The target is 4-hydroxy-tetrahydrodipicolinate synthase from Ruminococcus sp., possibly a single domain of it.

Target sequence: MGGKGVISVLSNVVPRKTAEICRRFFAGDFAGSRRLQYELLPLVGALFSEVNPIPVKAGMAKLGFCENYLRLPLVPMDEQKAEVLYDLMRKQGCFEGVQV

Starting minibinder sequence: SPAERFRRWIRRNLSDFRPGEAIVFNVPAALARAFLPDDDDDYRFDADWDAEVEGVREGDNVNLRIRARRQ

A model of the two together, with the target as the first chain:
Amino acid sequence: MGGKGVISVLSNVVPRKTAEICRRFFAGDFAGSRRLQYELLPLVGALFSEVNPIPVKAGMAKLGFCENYLRLPLVPMDEQKAEVLYDLMRKQGCFEGVQV
Amino acid sequence: SPAERFRRWIRRNLSDFRPGEAIVFNVPAALARAFLPDDDDDYRFDADWDAEVEGVREGDNVNLRIRARRQ
Repeated sequence: MGGKGVISVLSNVVPRKTAEICRRFFAGDFAGSRRLQYELLPLVGALFSEVNPIPVKAGMAKLGFCENYLRLPLVPMDEQKAEVLYDLMRKQGCFEGVQV
Repeated sequence: SPAERFRRWIRRNLSDFRPGEAIVFNVPAALARAFLPDDDDDYRFDADWDAEVEGVREGDNVNLRIRARRQ
């Protein structure tokens, strides 16, 4: 799994925090960038608890941006794992500012 | 629409972008159309959000790079 894939998956659910990681890094605040990355590790773990893009599709569907559907042989994320993902997204403020 | 909701969500989340800052997304092609202009929209330049958008296809998805335009 390349670093590019992790960053783009993470940005799909926490774009502001993903941008902040980059902002701190390019400003020379490497420790601050690393601390934010460590804060997001549980969410990253949930996003890769099944094969990509199963978890990120579930997350984006929960945000209201797409259907939680994948072409066979892939199936939607396990419901219990998805609830863990949603809780972690909620804790990171992913749903703030989402209008329904 | 989901695409309009996605565009608003992105604008809100990146409202404090500074010139030269960029972020990459990997999204289904249908959702990437949230940033493609129809005849009425400037996909590359949101009217209240000055940003460049570049899309590169990766299978059924598009790799979107959104960069705050230099003032």

All structures and binding effects described here are computed predictions, not experimental measurements.

## Mutant 1: I23M

Ile23, on the binder's first strand, rests against Ser11, Pro15 and Thr18 of the target. With methionine in its place, predicted binding is weaker than for the starting design, which remains the baseline, the best design so far. The mutant has no reliable modelled pose. A β-branched isoleucine probably supports the strand and fits this patch better than a flexible methionine.

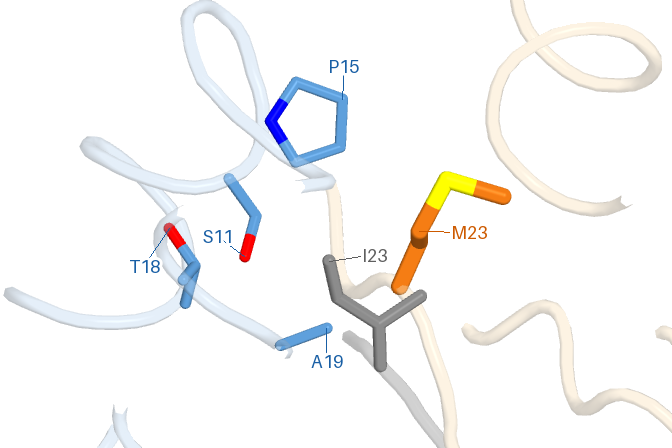
I23M near target Ser11, Pro15, Thr18 and Ala19, with the old side chain in gray, the new one in orange and target residues in blue. Dashes in these pictures mark polar contacts in a single prediction; the text counts only contacts that most of the models share.

## Mutant 2: N26Q

Asn26, further along the same strand, hydrogen-bonds through its backbone to target Asn12. Lengthening it to glutamine is predicted to destabilize the complex greatly, and the baseline stands. No dependable pose emerges, and the old contact does not explain the loss, since glutamine offers the same backbone.

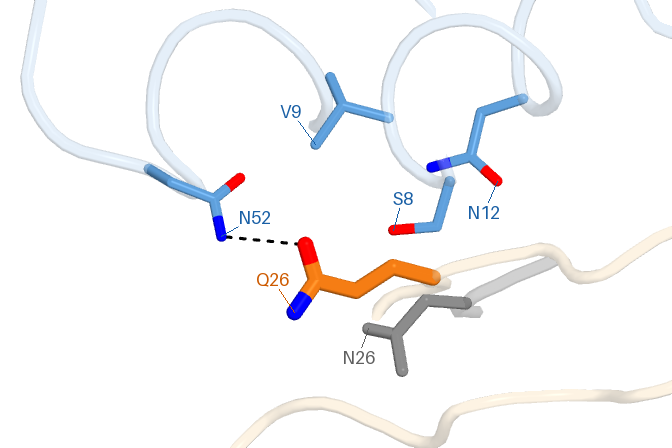
N26Q with target Ser8, Val9, Asn12 and Asn52.

## Mutant 3: E58M

Glu58, on the binder's third strand, has no lasting contact with the target. The methionine mutant comes out about level in the prediction and is not adopted. Met58 also stays clear of the interface, which may be why removing the charge matters so little.

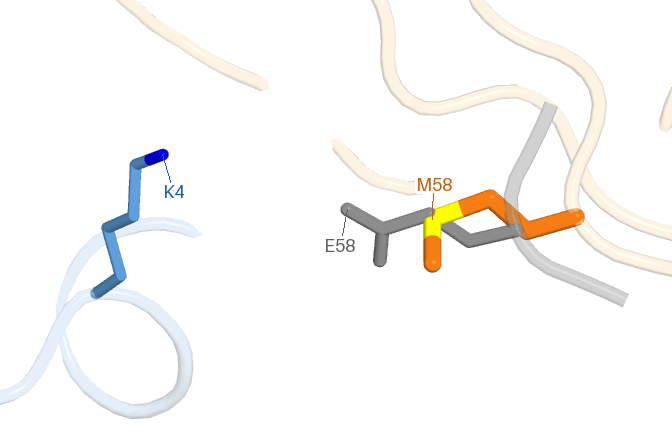
E58M with target Lys4.

## Mutant 4: W9L

Trp9 projects from the binder's first helix against target Val13, Pro15, Leu63, Phe65 and Val98, and hydrogen-bonds to the backbone of Cys94. Predicted affinity decreases sharply with leucine, so tryptophan stays. The mutant cannot be placed with confidence. Leucine is probably too small to span this broad hydrophobic surface, and it lacks the indole's hydrogen-bond donor.

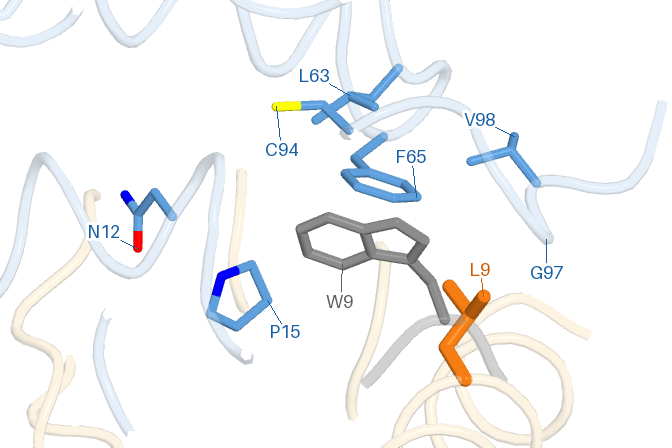
W9L, laid onto the earlier design's pose, with target Asn12, Pro15, Leu63, Phe65, Cys94, Gly97 and Val98.

## Mutant 5: F17I

Phe17 lies in the loop after the binder's first helix and touches target Ala19. The isoleucine mutant falls far behind in the prediction and is set aside. Its pose is uncertain. So small a contact hardly accounts for the effect; the ring may also shape the loop in a way that a β-branched side chain cannot.

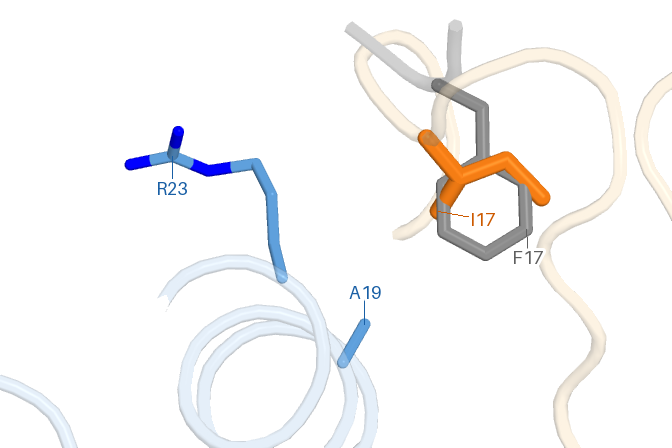
F17I with target Ala19 and Arg23.

## Mutant 6: R65F

Arg65, on the binder's fourth strand, makes no steady contact with the target. With phenylalanine there, predicted binding is stronger, and R65F enters the baseline. The new ring has no steady partner on the target either, so contacts do not explain the gain. An aromatic residue well suited to strands may stabilize the binder's own sheet.

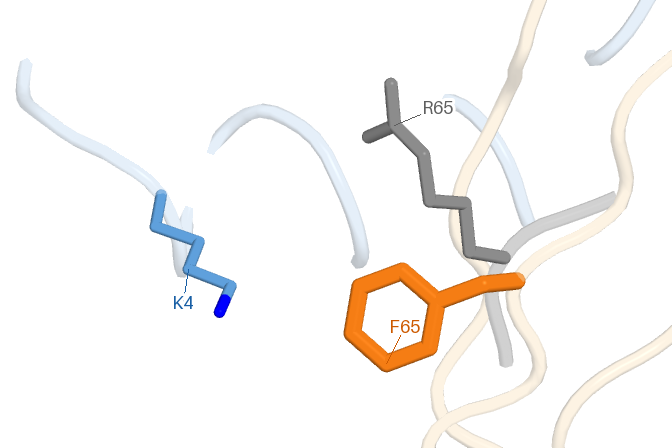
R65F with target Lys4.

## Mutant 7: N26Q with R65F present

Binder Asn26, whose backbone bonds to target Asn12, is again replaced by glutamine. Predicted affinity is essentially unchanged, and the baseline keeps asparagine.

Gln26 retains the backbone bond and adds a hydrogen bond to target Asn52, while binder Phe6 meets target Met60. However, binder Asn13, Ile23 and Leu31 lose contact with target Arg16, Thr18 and Phe65, respectively. The gains and losses may roughly cancel.

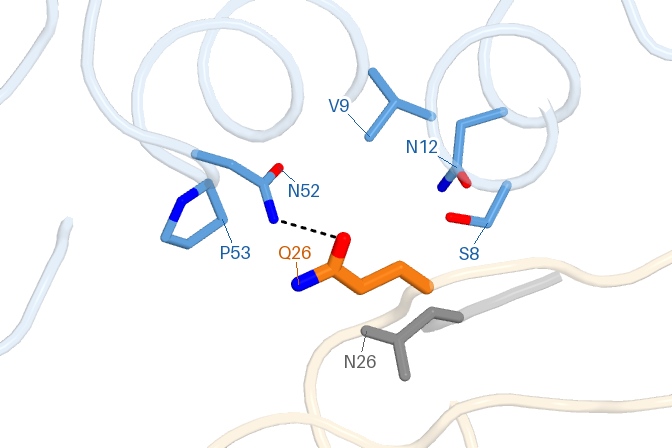
N26Q with target Ser8, Val9, Asn12, Asn52 and Pro53.

## Mutant 8: W49F

Trp49 sits in a binder loop away from the target. Changing it to phenylalanine is predicted to stabilize the complex, and W49F joins R65F in the baseline.

Phe49 also makes no steady contact. Elsewhere, binder Ser15 and the backbone of Arg12 gain hydrogen bonds to target Arg16, while binder Ile23 leaves target Thr18. The benefit is presumably indirect, perhaps a small adjustment of the fold around the smaller ring.

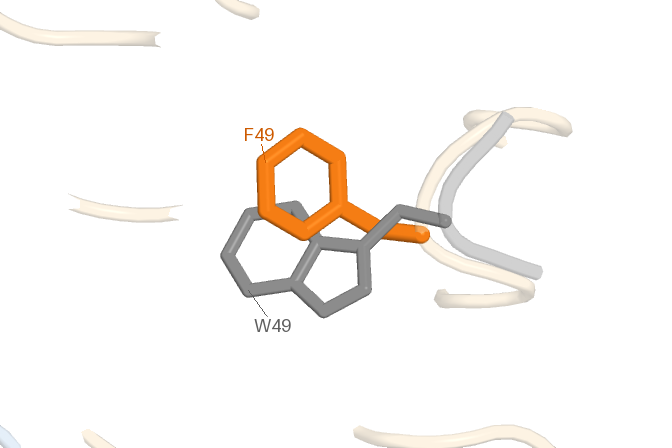
W49F, with no target residue close enough to be drawn.

## Mutant 9: R12Q and F25T

Arg12, on the binder's first helix, bonds through its backbone to target Arg16 and lies against Gly97, hydrogen-bonding to that residue's backbone. Binder Phe25, on the first strand, covers target Ser11 and Pro15. With glutamine and threonine at these positions, predicted binding is much weaker, and neither is kept.

No trustworthy pose results. Threonine offers far less nonpolar surface than the ring, and glutamine lacks arginine's reach and charge, so either substitution could be responsible.

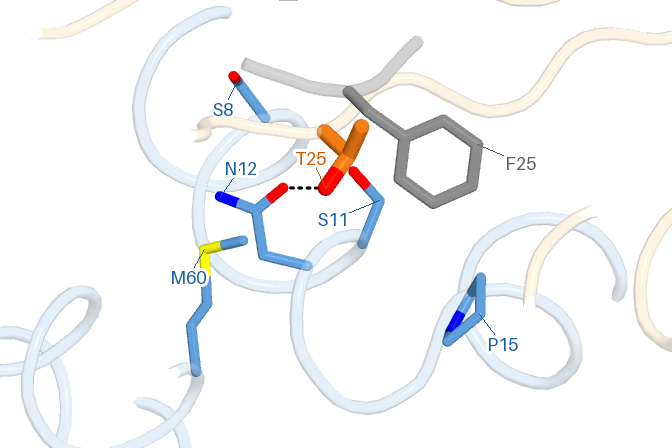
F25T with target Ser8, Ser11, Asn12, Pro15 and Met60.

## Mutant 10: F65D

The binder's Phe65 only grazes target Lys4. Aspartate here puts the mutant far behind in the prediction, and the baseline holds. Although it could in principle attract the lysine, the mutant finds no convincing pose. Phenylalanine has now outperformed both a positive and a negative residue, which suggests a role in the binder's sheet, where aspartate is generally unfavorable.

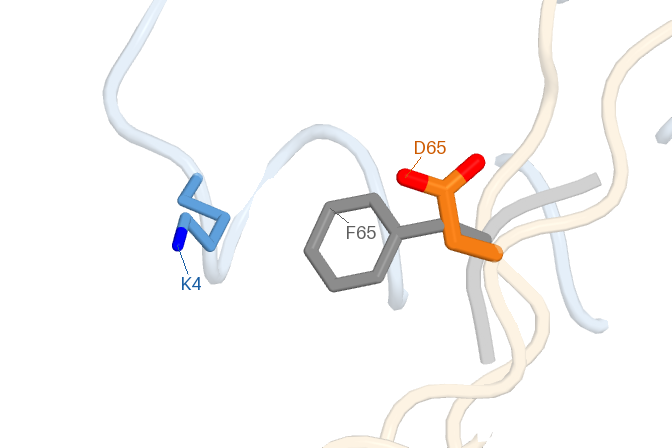
F65D, laid onto the earlier design's pose, with target Lys4.

## Mutant 11: V24N and F25L

On the binder's first strand, Val24 touches target Ser8 and bonds through its backbone to Ser11, while Phe25 contacts target Ser11 and Pro15. Predicted affinity decreases when they become asparagine and leucine, so the baseline is retained.

Asn24 keeps the backbone bond but loses Ser8, and Leu25 trades its partners for target Asn12. Binder Phe17 gains contact with target Ala19, but binder Trp9 and Ile23 lose target Asn12 and Ser11, respectively. The strand seems to fit less closely, though the substitutions cannot be judged separately.

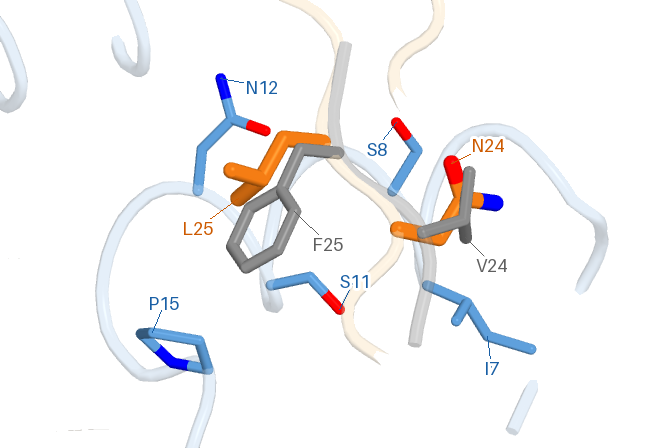
V24N and F25L with target Ile7, Ser8, Ser11, Asn12 and Pro15.

## Mutant 12: R12K and R18K

Binder Arg12 engages target Arg16 and Gly97, and the binder's loop residue Arg18 lies against target Arg23 despite their like charges. Changing both to lysine is predicted to destabilize the complex severely, and the arginines stay.

Lys12 still touches Gly97 but loses its hydrogen bonds. Lys18 remains near Arg23 without nestling against it. Binder Phe25 gains target Asn12, but binder Ser15 loses its bond to target Arg16, and the backbone of binder Asp16 releases target Arg23. Charge alone appears insufficient at one or both positions: arginine's flat guanidinium group can stack and hydrogen-bond in ways that lysine's amine cannot.

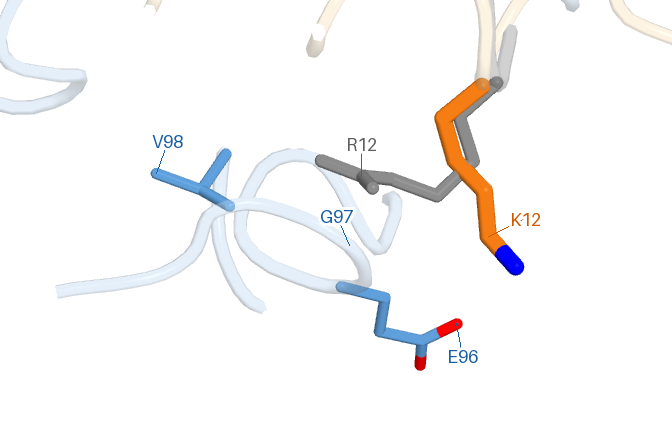
R12K with target Glu96, Gly97 and Val98.

## Mutant 13: N26Q with R65F and W49F present

Binder Asn26, still bonded through its backbone to target Asn12, once more becomes glutamine. The mutant comes out ahead in the prediction, and N26Q is carried forward.

Gln26 keeps that bond and reaches target Asn52. Binder Phe6, Ile10 and Phe25 gain contacts with target Met60, Pro15 and Asn12, respectively, with no losses elsewhere. The Asn52 bond also appeared in mutant 7, so it cannot be the whole explanation. The longer amide seems to help only when the rest of the binder accommodates it.

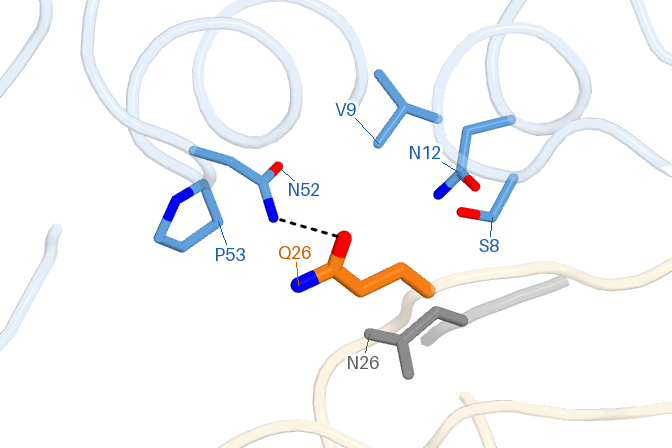
N26Q with target Ser8, Val9, Asn12, Asn52 and Pro53.

## Mutant 14: R12Y and D60E

Binder Arg12 hydrogen-bonds with target Arg16 and Gly97, and Asp60, in a binder loop, forms a salt bridge with target Arg71. With tyrosine and glutamate, predicted binding is far weaker, leaving the baseline as it was.

Tyr12 keeps the backbone bond to Arg16, exchanges the Gly97 hydrogen bond for one to target Glu96, and touches both Glu96 and Gly97. Glu60 preserves the salt bridge and lies against Arg71. Binder Trp9 gains target Cys94 and Val98 but loses Asn12, binder Pro28 meets target Cys66, and binder Ile10 leaves target Pro15. These contacts do not explain so large a drop, and neither substitution can be singled out.

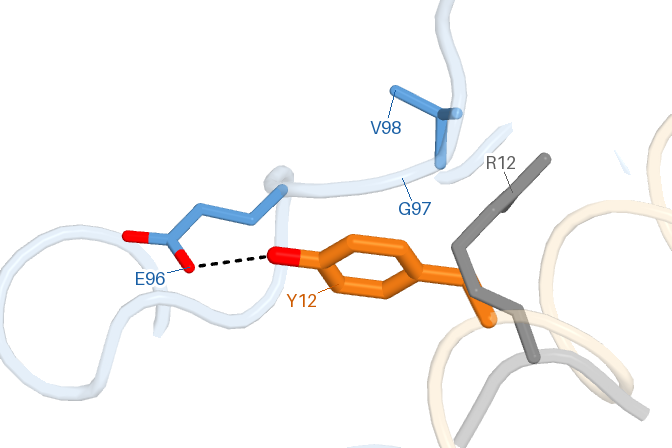
R12Y with target Glu96, Gly97 and Val98.

## Mutant 15: N13S and E52A

Asn13, on the binder's first helix, touches target Pro15, while Glu52 on its third strand has no steady partner. Predicted affinity increases with serine and alanine, and both enter the baseline.

Ser13 still meets Pro15, and Ala52 stays off the interface. Binder Arg12 now touches target Gln99, and binder Ala22 forms a main-chain hydrogen bond with target Lys4. A smaller residue at 13 may let the binder settle closer, but an indirect effect of E52A is also possible.

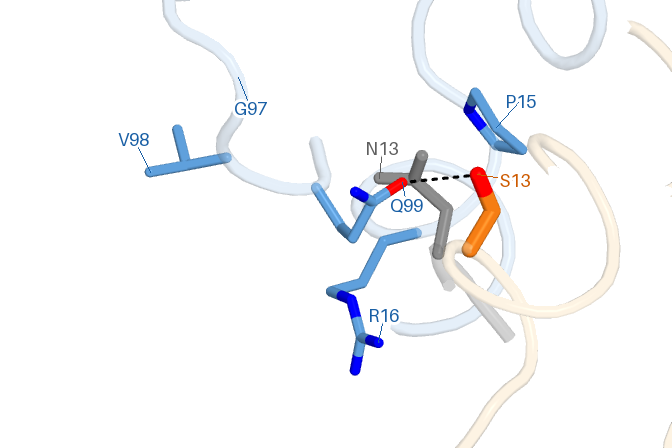
N13S with target Pro15, Arg16, Gly97, Val98 and Gln99.

## Mutant 16: F6L and R18D

Phe6, on the binder's first helix, contacts target Met60 and Phe65, and binder Arg18 lies along target Arg23. Substituting leucine and aspartate lowers predicted affinity greatly, and both are discarded.

The model gives no settled pose, even though aspartate would complement Arg23 in charge. The cause could be the lost aromatic surface at 6, the lost arginine contact at 18, or both.

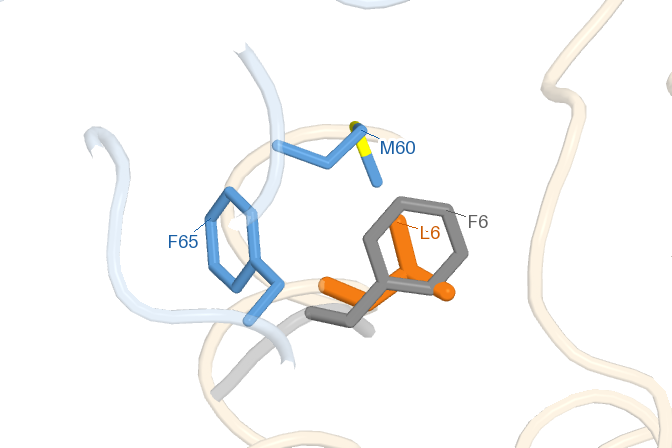
F6L, laid onto the earlier design's pose, with target Met60 and Phe65.

## The resulting design

The best design overall is mutant 15, which carries N13S, N26Q, W49F, E52A and R65F. Its predicted binding is much stronger than the starting design's, and its interface is modelled with confidence.

Final sequence: SPAERFRRWIRRSLSDFRPGEAIVFQVPAALARAFLPDDDDDYRFDADFDAAVEGVREGDNVNLFIRARRQ

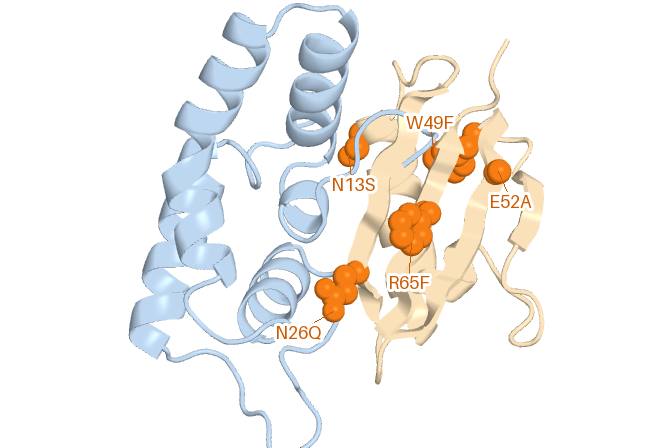
The whole final complex, with the target in pale blue, the binder in pale orange and side chains that differ from the start as orange spheres.

## What the predictions favor

The predictions favor large aromatic side chains on the binder's first helix, facing target Pro15, Met60, Leu63 and Phe65. Trp9 has the clearest support, while Phe6 was changed only as part of a pair. Serine suits binder position 13 beside target Pro15, at least together with Ala52.

On the binder's first strand, the favored pattern is Ile23, Val24 and Phe25: branched or aromatic side chains, with the strand's backbone bonding to target Lys4, Ser11 and Asn12. Gln26 reaches target Asn52, but its predicted benefit appears only with both Phe49 and Phe65 in the binder.

The target's positive residues are met by acidic partners: binder Asp16 with target Arg16 and Arg23, Glu21 with Arg23, and Asp60 with Arg71. Even so, the predictions favor keeping binder Arg12 and Arg18, with the caveat that neither was replaced alone. Phenylalanine is preferred at binder positions 17, 49 and 65, probably for structural reasons.

The changes to avoid, on these predictions, are shrinking the interface aromatics, putting methionine at 23 or isoleucine at 17, and placing a charge at binder position 65. A conserved charge, a complementary charge or an added contact is not enough by itself to predict stronger binding.